The target was a carrier domain-containing protein from Actinomycetes, possibly a single domain of it.

Target sequence: MSPAELEEILTRVVHPDDPHRRVLLPDEQLDTPLDDLDVDSLSRAEMVAVLGDTYRIDISDEQAAALDTPRAVLEFVSAHATPGGPWA

Starting nanobody, numbered sequentially along the chain: QVQLVESGGGLVQAGGSLRLSCAASGRTSGILYMAWFRRAPGKEREFVAAIFWSDGSTYYTDSVKGRFTISRDHAKNTVSLQMNSLRPEDTAVYYCAALYFGGRRGRLGKSWGQGTRVTVSA

A model of the two together, with the target as the first chain:
Amino acid sequence: MSPAELEEILTRVVHPDDPHRRVLLPDEQLDTPLDDLDVDSLSRAEMVAVLGDTYRIDISDEQAAALDTPRAVLEFVSAHATPGGPWA
Amino acid sequence: QVQLVESGGGLVQAGGSLRLSCAASGRTSGILYMAWFRRAPGKEREFVAAIFWSDGSTYYTDSVKGRFTISRDHAKNTVSLQMNSLRPEDTAVYYCAALYFGGRRGRLGKSWGQGTRVTVSA
């Protein structure tokens, strides 16, 4: 999973009705807590559901609680997704 | 909903090439990925290739790397699969798939085409 893929997912869950607002994840934001990136608890839950659907991962409540930064999300998907990207 | 129509399947000798095409229609603005899957006789459907719709990043299963190329025409909402150096084990029905926002809230929508048959003879 790339930062660009995560940006698109977060943009769609945080701003579902606004095609002009974006969530941006430059390298310096990868360790910023999602709460500080205006990703509230509902948007975070929707992100987890989208990741599970995209990468076909059963994400436990404990695993979801650990996904608190963009880097944590990227590393989690890298570790749990089948090689070859989404739907693999 | 997103509707998908595949084309380009057929019969080809081993070592030959085919190009599959898939046109998306309907609510296409929410497309996140487009992909190709295949189902060989007596087997489960398996992932072949995917393209991330916004930036064109590509993903392939190991058995097709270097032989198959997925590409998109973003303006026409069309994805293609160029299949070179075909082998008998590539024989399958090939399905186009789309993963898109605009389905159930909190979940992505998924659409599948009806499939196009590819037969590779020895």

Every structure and binding effect described here was predicted by computation, not measured.

## Mutant 1: Leu99→Arg

Leu99→Arg, in the binder's CDR3, was predicted to destabilize the complex severely. Leucine had rested against target Thr54 and Trp87, whereas the mutant could not be placed reliably on the target. A long, charged side chain probably suited this largely nonpolar spot poorly. The starting design remained the parent.

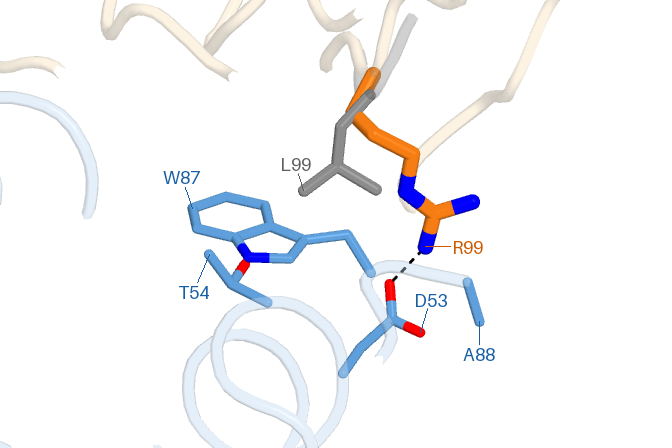
Leu99→Arg near target Asp53, Thr54, Trp87 and Ala88, with the old side chain gray, the new one orange and target residues blue. Here and below, any dashes link polar atoms that lie close in one sampled model; the text counts only contacts that most of the models share.

## Mutant 2: Ala98→Phe/Leu99→Met/Arg107→Asn

The CDR3 combination Ala98→Phe/Leu99→Met/Arg107→Asn was far inferior by the score. In the parent, Leu99 lay against target Thr54 and Trp87, while Ala98 grazed that tryptophan and Arg107 grazed target Asp53. No dependable binding mode emerged for the mutant, and the loss could not be assigned to any one mutation.

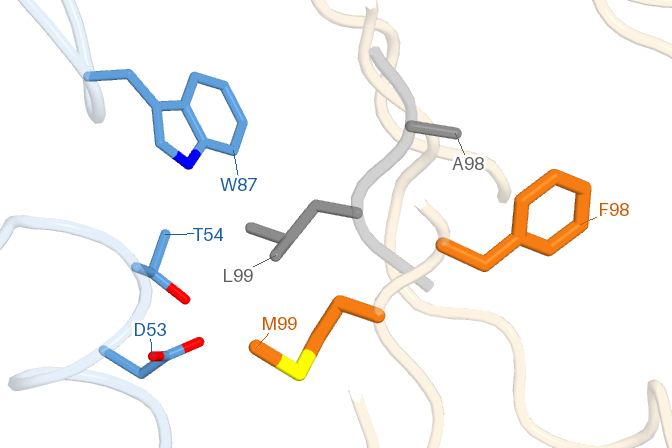
Ala98→Phe and Leu99→Met with target Asp53, Thr54 and Trp87.

## Mutant 3: Leu32→Phe

Leu32→Phe, in CDR1, was predicted to stabilize the complex. Leucine had leaned only on target Glu8. Phenylalanine kept that contact and also reached target Ile9 and Thr54, while binder Tyr33 gained packing against target Trp87. The broader ring apparently covered more of this helical surface, and the mutant became the parent.

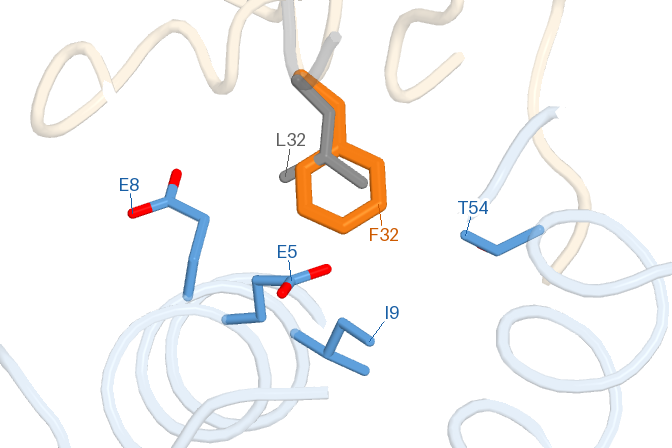
Leu32→Phe with target Glu5, Glu8, Ile9 and Thr54.

## Mutant 4: Ala98→Leu

By the score, Ala98→Leu in CDR3 was inferior to the parent. Like alanine, leucine only brushed target Trp87. Meanwhile binder Phe101 lost its packing against target Val50, as did binder Leu108 against target Asp53. The added bulk may have disturbed the loop without offering a useful contact in return.

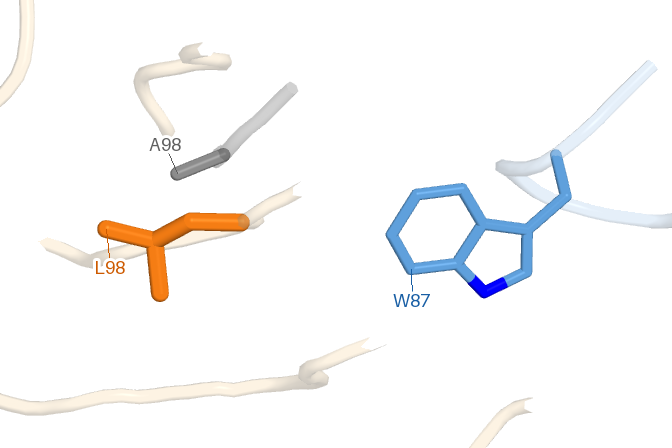
Ala98→Leu beside target Trp87.

## Mutant 5: Leu99→Met

On its own, Leu99→Met was predicted to destabilize the complex. Leucine had packed against target Trp87, but methionine hardly reached it, and the binder shifted. New contacts formed with target Glu5 and Leu42, yet binder Tyr33 lost its hydrogen bond to Glu5, and binder Phe32 and Ala35 lost their packing against target Thr54 and Trp87, respectively. Hydrophobicity alone seemed insufficient at position 99.

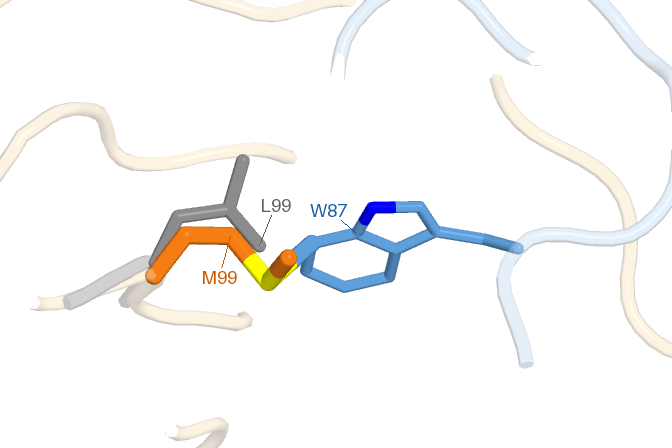
Leu99→Met beside target Trp87.

## Mutant 6: Gly30→Tyr

Gly30→Tyr, in CDR1, left the score essentially unchanged. Where glycine had skimmed target Arg12, tyrosine lay against it and hydrogen-bonded to the backbone of target Pro16. However, the backbone hydrogen bond from binder Ser29 to that arginine disappeared. Gain and loss plausibly cancelled, and the mutation was not kept.

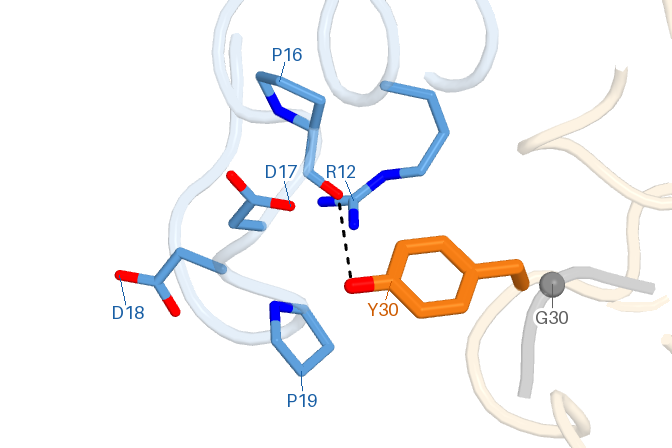
Gly30→Tyr with target Arg12 and Pro16 through Pro19.

## Mutant 7: Gly106→Lys

The CDR3 mutation Gly106→Lys was inferior by the score. Glycine had made only glancing contact with target Glu46, Ala49 and Val50. Lysine packed against target Val13, Pro16 and Glu46 and hydrogen-bonded to the Val13 backbone, but binder Phe32 lost its contact with target Thr54. That loss, or the loss of glycine's backbone freedom, may have outweighed the new contacts.

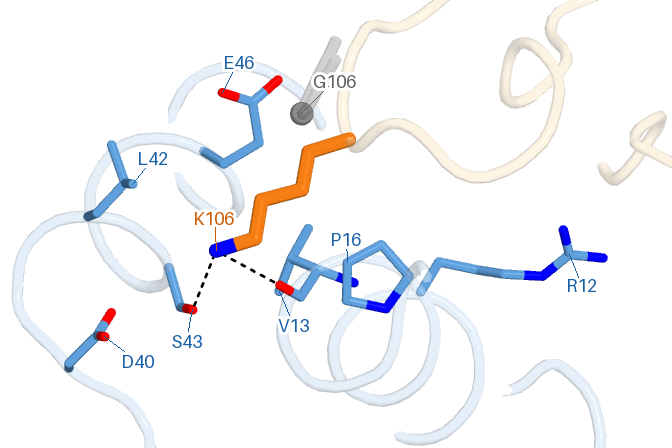
Gly106→Lys near target Val13, Pro16 and Glu46, with the old binder superimposed on the new pose.

## Mutant 8: Gly30→Ser/Arg104→Ser/Arg105→Tyr

Together, Gly30→Ser/Arg104→Ser/Arg105→Tyr gave a design superior by the score. In CDR1, serine touched target Arg12 as lightly as glycine had, and neither CDR3 position held a steady target contact before or after. Binder Phe101 even lost its packing against target Val50. The contacts did not explain the improvement, and no single mutation could be credited. All three were carried forward.

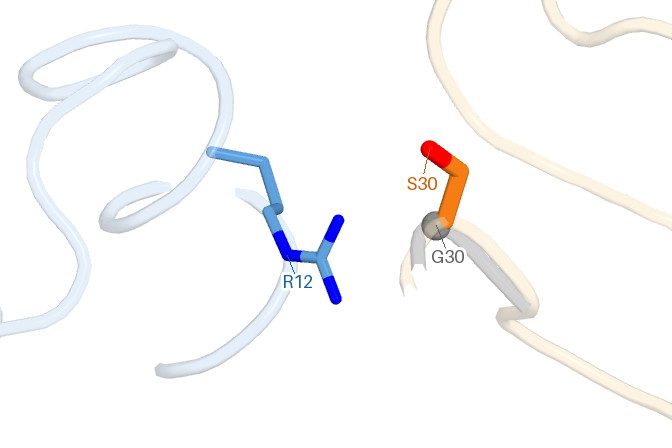
Gly30→Ser beside target Arg12.

## Mutant 9: Arg107→Ser

A large destabilization was predicted for Arg107→Ser in CDR3. In the current parent, arginine lay against target Ala49 and formed a salt bridge with target Asp53. With serine, the model found no convincing arrangement of the complex. A short, neutral side chain presumably lacked both the reach and the charge to pair with the aspartate.

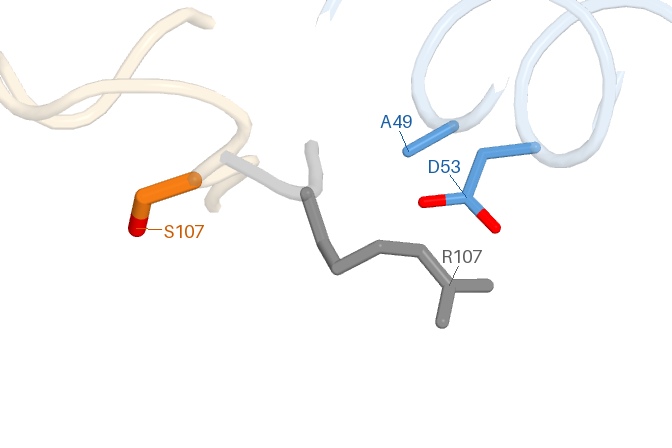
Arg107→Ser with target Ala49 and Asp53.

## Mutant 10: Phe101→Gln

Phe101→Gln, also in CDR3, was far inferior by the score. The ring had covered target Glu8, Ile9 and Arg12, whereas the mutant's position on the target was uncertain. Charged residues have nonpolar stems, and together with the isoleucine these likely formed a surface better suited to a ring than to a polar amide.

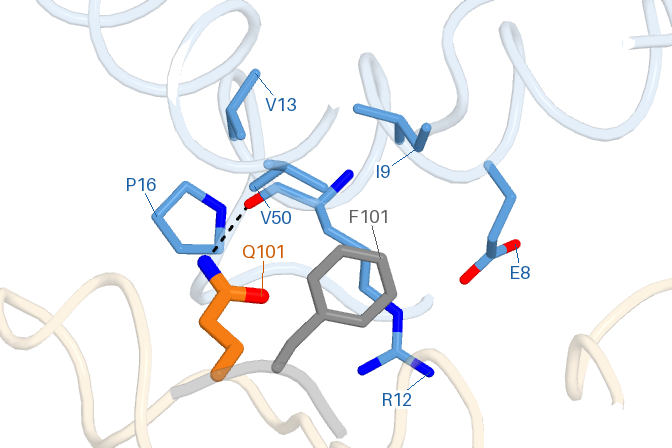
Phe101→Gln with target Glu8, Ile9, Arg12, Val13, Pro16 and Val50.

## Mutant 11: Lys110→Glu

The CDR3 charge reversal Lys110→Glu was predicted to stabilize the complex. Lysine had scarcely touched target Trp87 and, in the starting design, had sat near the likewise positive target Arg56. Glutamate formed a salt bridge with that arginine, apparently supplying the charge this site favored. The mutant became the new parent.

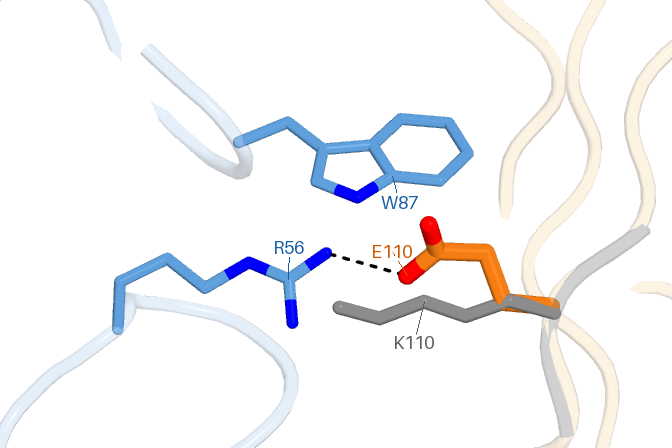
Lys110→Glu with target Arg56 and Trp87.

## Mutant 12: Leu99→Phe/Gly106→Pro/Arg107→Ser

Leu99→Phe/Gly106→Pro/Arg107→Ser was far inferior to that parent by the score. Position 99 traded its packing against target Trp87 for a faint contact with target Arg56. Proline met target Ala49, and serine touched target Asp53 without the former salt bridge. The binder shifted, gaining contacts through its Phe52 and Asp55 while its Tyr33 lost hold of target Glu5 and Pro86. Each mutation's share in the outcome was unresolved.

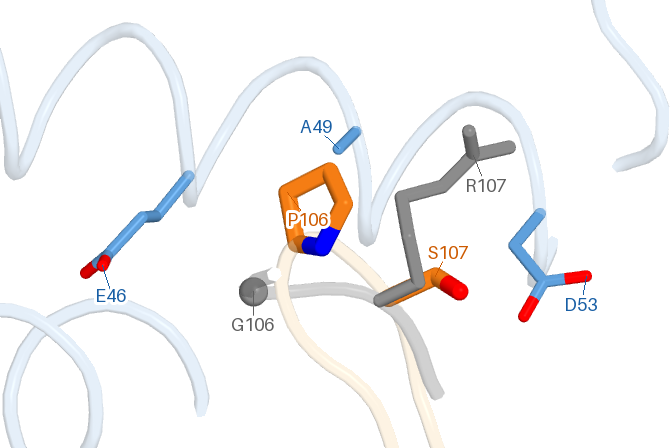
Gly106→Pro and Arg107→Ser with target Glu46, Ala49 and Asp53.

## Mutant 13: Leu99→Tyr

Leu99→Tyr was predicted to destabilize the complex greatly. Tyrosine gave up leucine's packing against target Trp87 and merely grazed target Arg56. Again the binder moved, bringing its Asp55 to target Ser2 and Ala4 but costing its Tyr33 the contacts with target Glu5 and Pro86. The large ring probably did not fit the space leucine had filled.

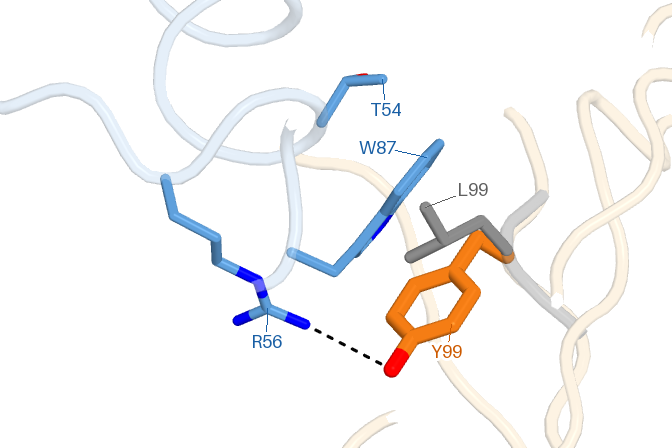
Leu99→Tyr with target Thr54, Arg56 and Trp87.

## Mutant 14: Leu108→Ile

By the score, Leu108→Ile in CDR3 was far inferior. Leucine had contacted target Val50, Asp53 and Thr54, with a backbone hydrogen bond to Asp53. Isoleucine retained only the packing against the first two. Binder Leu99 picked up target Pro86, but binder Tyr59 lost it, and binder Phe47 lost target Ala88. Branching closer to the backbone may have changed how the loop sat against the helix.

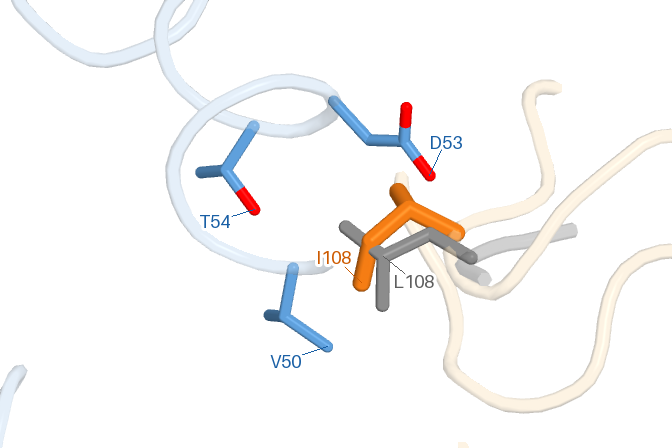
Leu108→Ile with target Val50, Asp53 and Thr54.

## Mutant 15: Arg107→Ser

Arg107→Ser, now made in the parent carrying Glu110, was again predicted to be strongly destabilizing. Serine held no lasting contact, so the packing against target Ala49 and the salt bridge with target Asp53 were gone. Binder Leu108 also lost its backbone hydrogen bond to that aspartate, and binder Phe101 left target Ile9. A new hydrogen bond from binder Glu110 to target Trp87 did not compensate. The arginine seemed to help seat the surrounding loop.

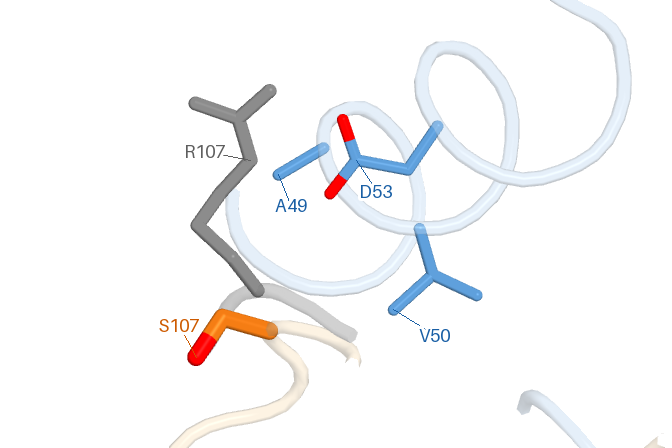
Arg107→Ser with target Ala49, Val50 and Asp53.

## Mutant 16: Phe101→Met

Phe101→Met produced a far inferior score. In place of the ring's contacts with target Glu8, Ile9 and Arg12, there was no reliably modelled interface. Since nonpolar methionine and polar glutamine both fared badly, the flat, rigid shape of phenylalanine probably mattered.

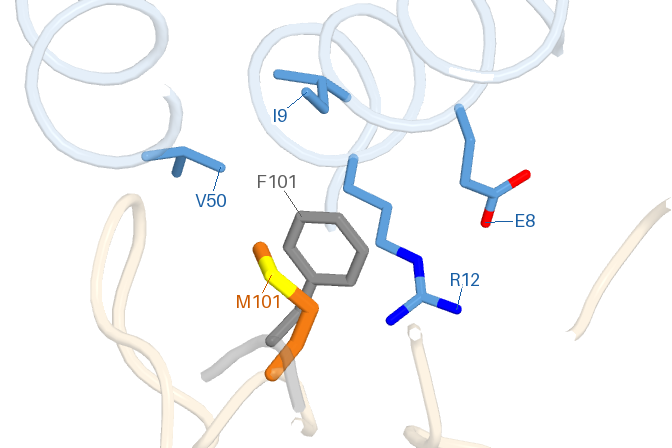
Phe101→Met with target Glu8, Ile9, Arg12 and Val50.

## Mutant 17: Leu99→Ile

For Leu99→Ile, the prediction was a much less stable complex. Isoleucine kept no steady contact with Trp87 or any other target residue. The binder shifted, its Tyr33 losing target Glu5 and its Ala35 losing the tryptophan. Binder Asp55 reached target Ser2 and Ala4 but also approached the like-charged Glu5. Because isoleucine is an isomer of leucine, the result pointed to shape rather than size.

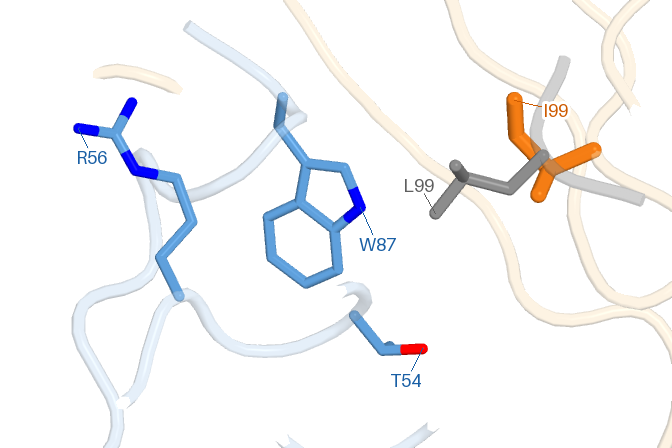
Leu99→Ile with target Thr54, Arg56 and Trp87.

## Mutant 18: Ala98→Ile

Ala98→Ile was inferior by the score. Both side chains made only marginal contact with target Trp87, so the contacts offered no explanation. Taken with the earlier leucine mutant, the result suggested that position 98 favored a small residue.

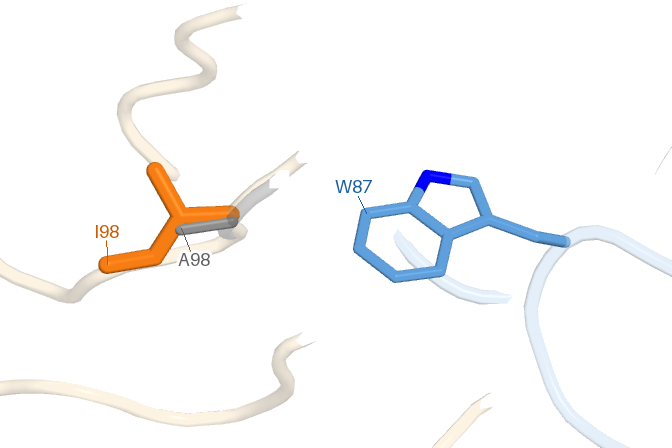
Ala98→Ile beside target Trp87.

## What the predictions favored

The best design was mutant 11, carrying Gly30→Ser/Leu32→Phe/Arg104→Ser/Arg105→Tyr/Lys110→Glu. It was far superior to the starting nanobody by the score, and its interface was predicted with moderate confidence.

Final sequence: QVQLVESGGGLVQAGGSLRLSCAASGRTSSIFYMAWFRRAPGKEREFVAAIFWSDGSTYYTDSVKGRFTISRDHAKNTVSLQMNSLRPEDTAVYYCAALYFGGSYGRLGESWGQGTRVTVSA

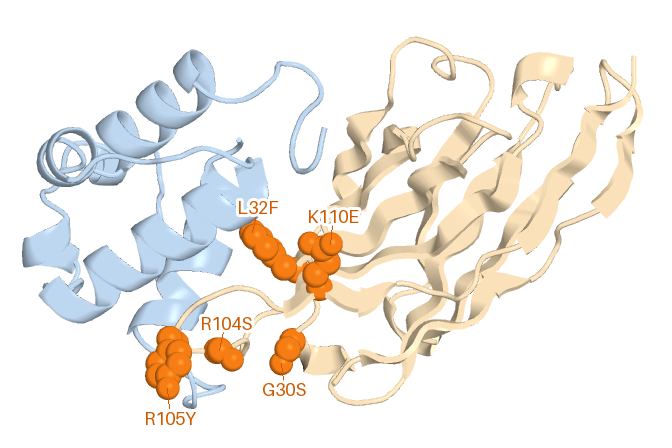
The final complex, with the target pale blue, the binder pale orange and side chains that differ from the start as orange spheres.

The modelled interface surrounded target Trp87 with nonpolar binder side chains: Ala35, Phe37, Phe47, Ala97 and Leu99. Binder Tyr33 and Tyr59 hydrogen-bonded to target Glu5, and binder Phe52 packed against the same helix. Of these positions only 99 was varied, and leucine outperformed every replacement.

Elsewhere the predictions favored aromatic rings at binder positions 32 and 101, over target Glu8 and Ile9. They also favored complementary charges, with binder Arg107 facing target Asp53 and binder Glu110 facing target Arg56, and leucine at binder position 108 against target Val50, Asp53 and Thr54.

They disfavored larger residues at binder position 98, lysine at 106, serine at 107 and flexible replacements for the ring at 101. Even isoleucine was a poor substitute for leucine at 99 or 108, and new contacts often brought no predicted benefit when established ones were lost along the way.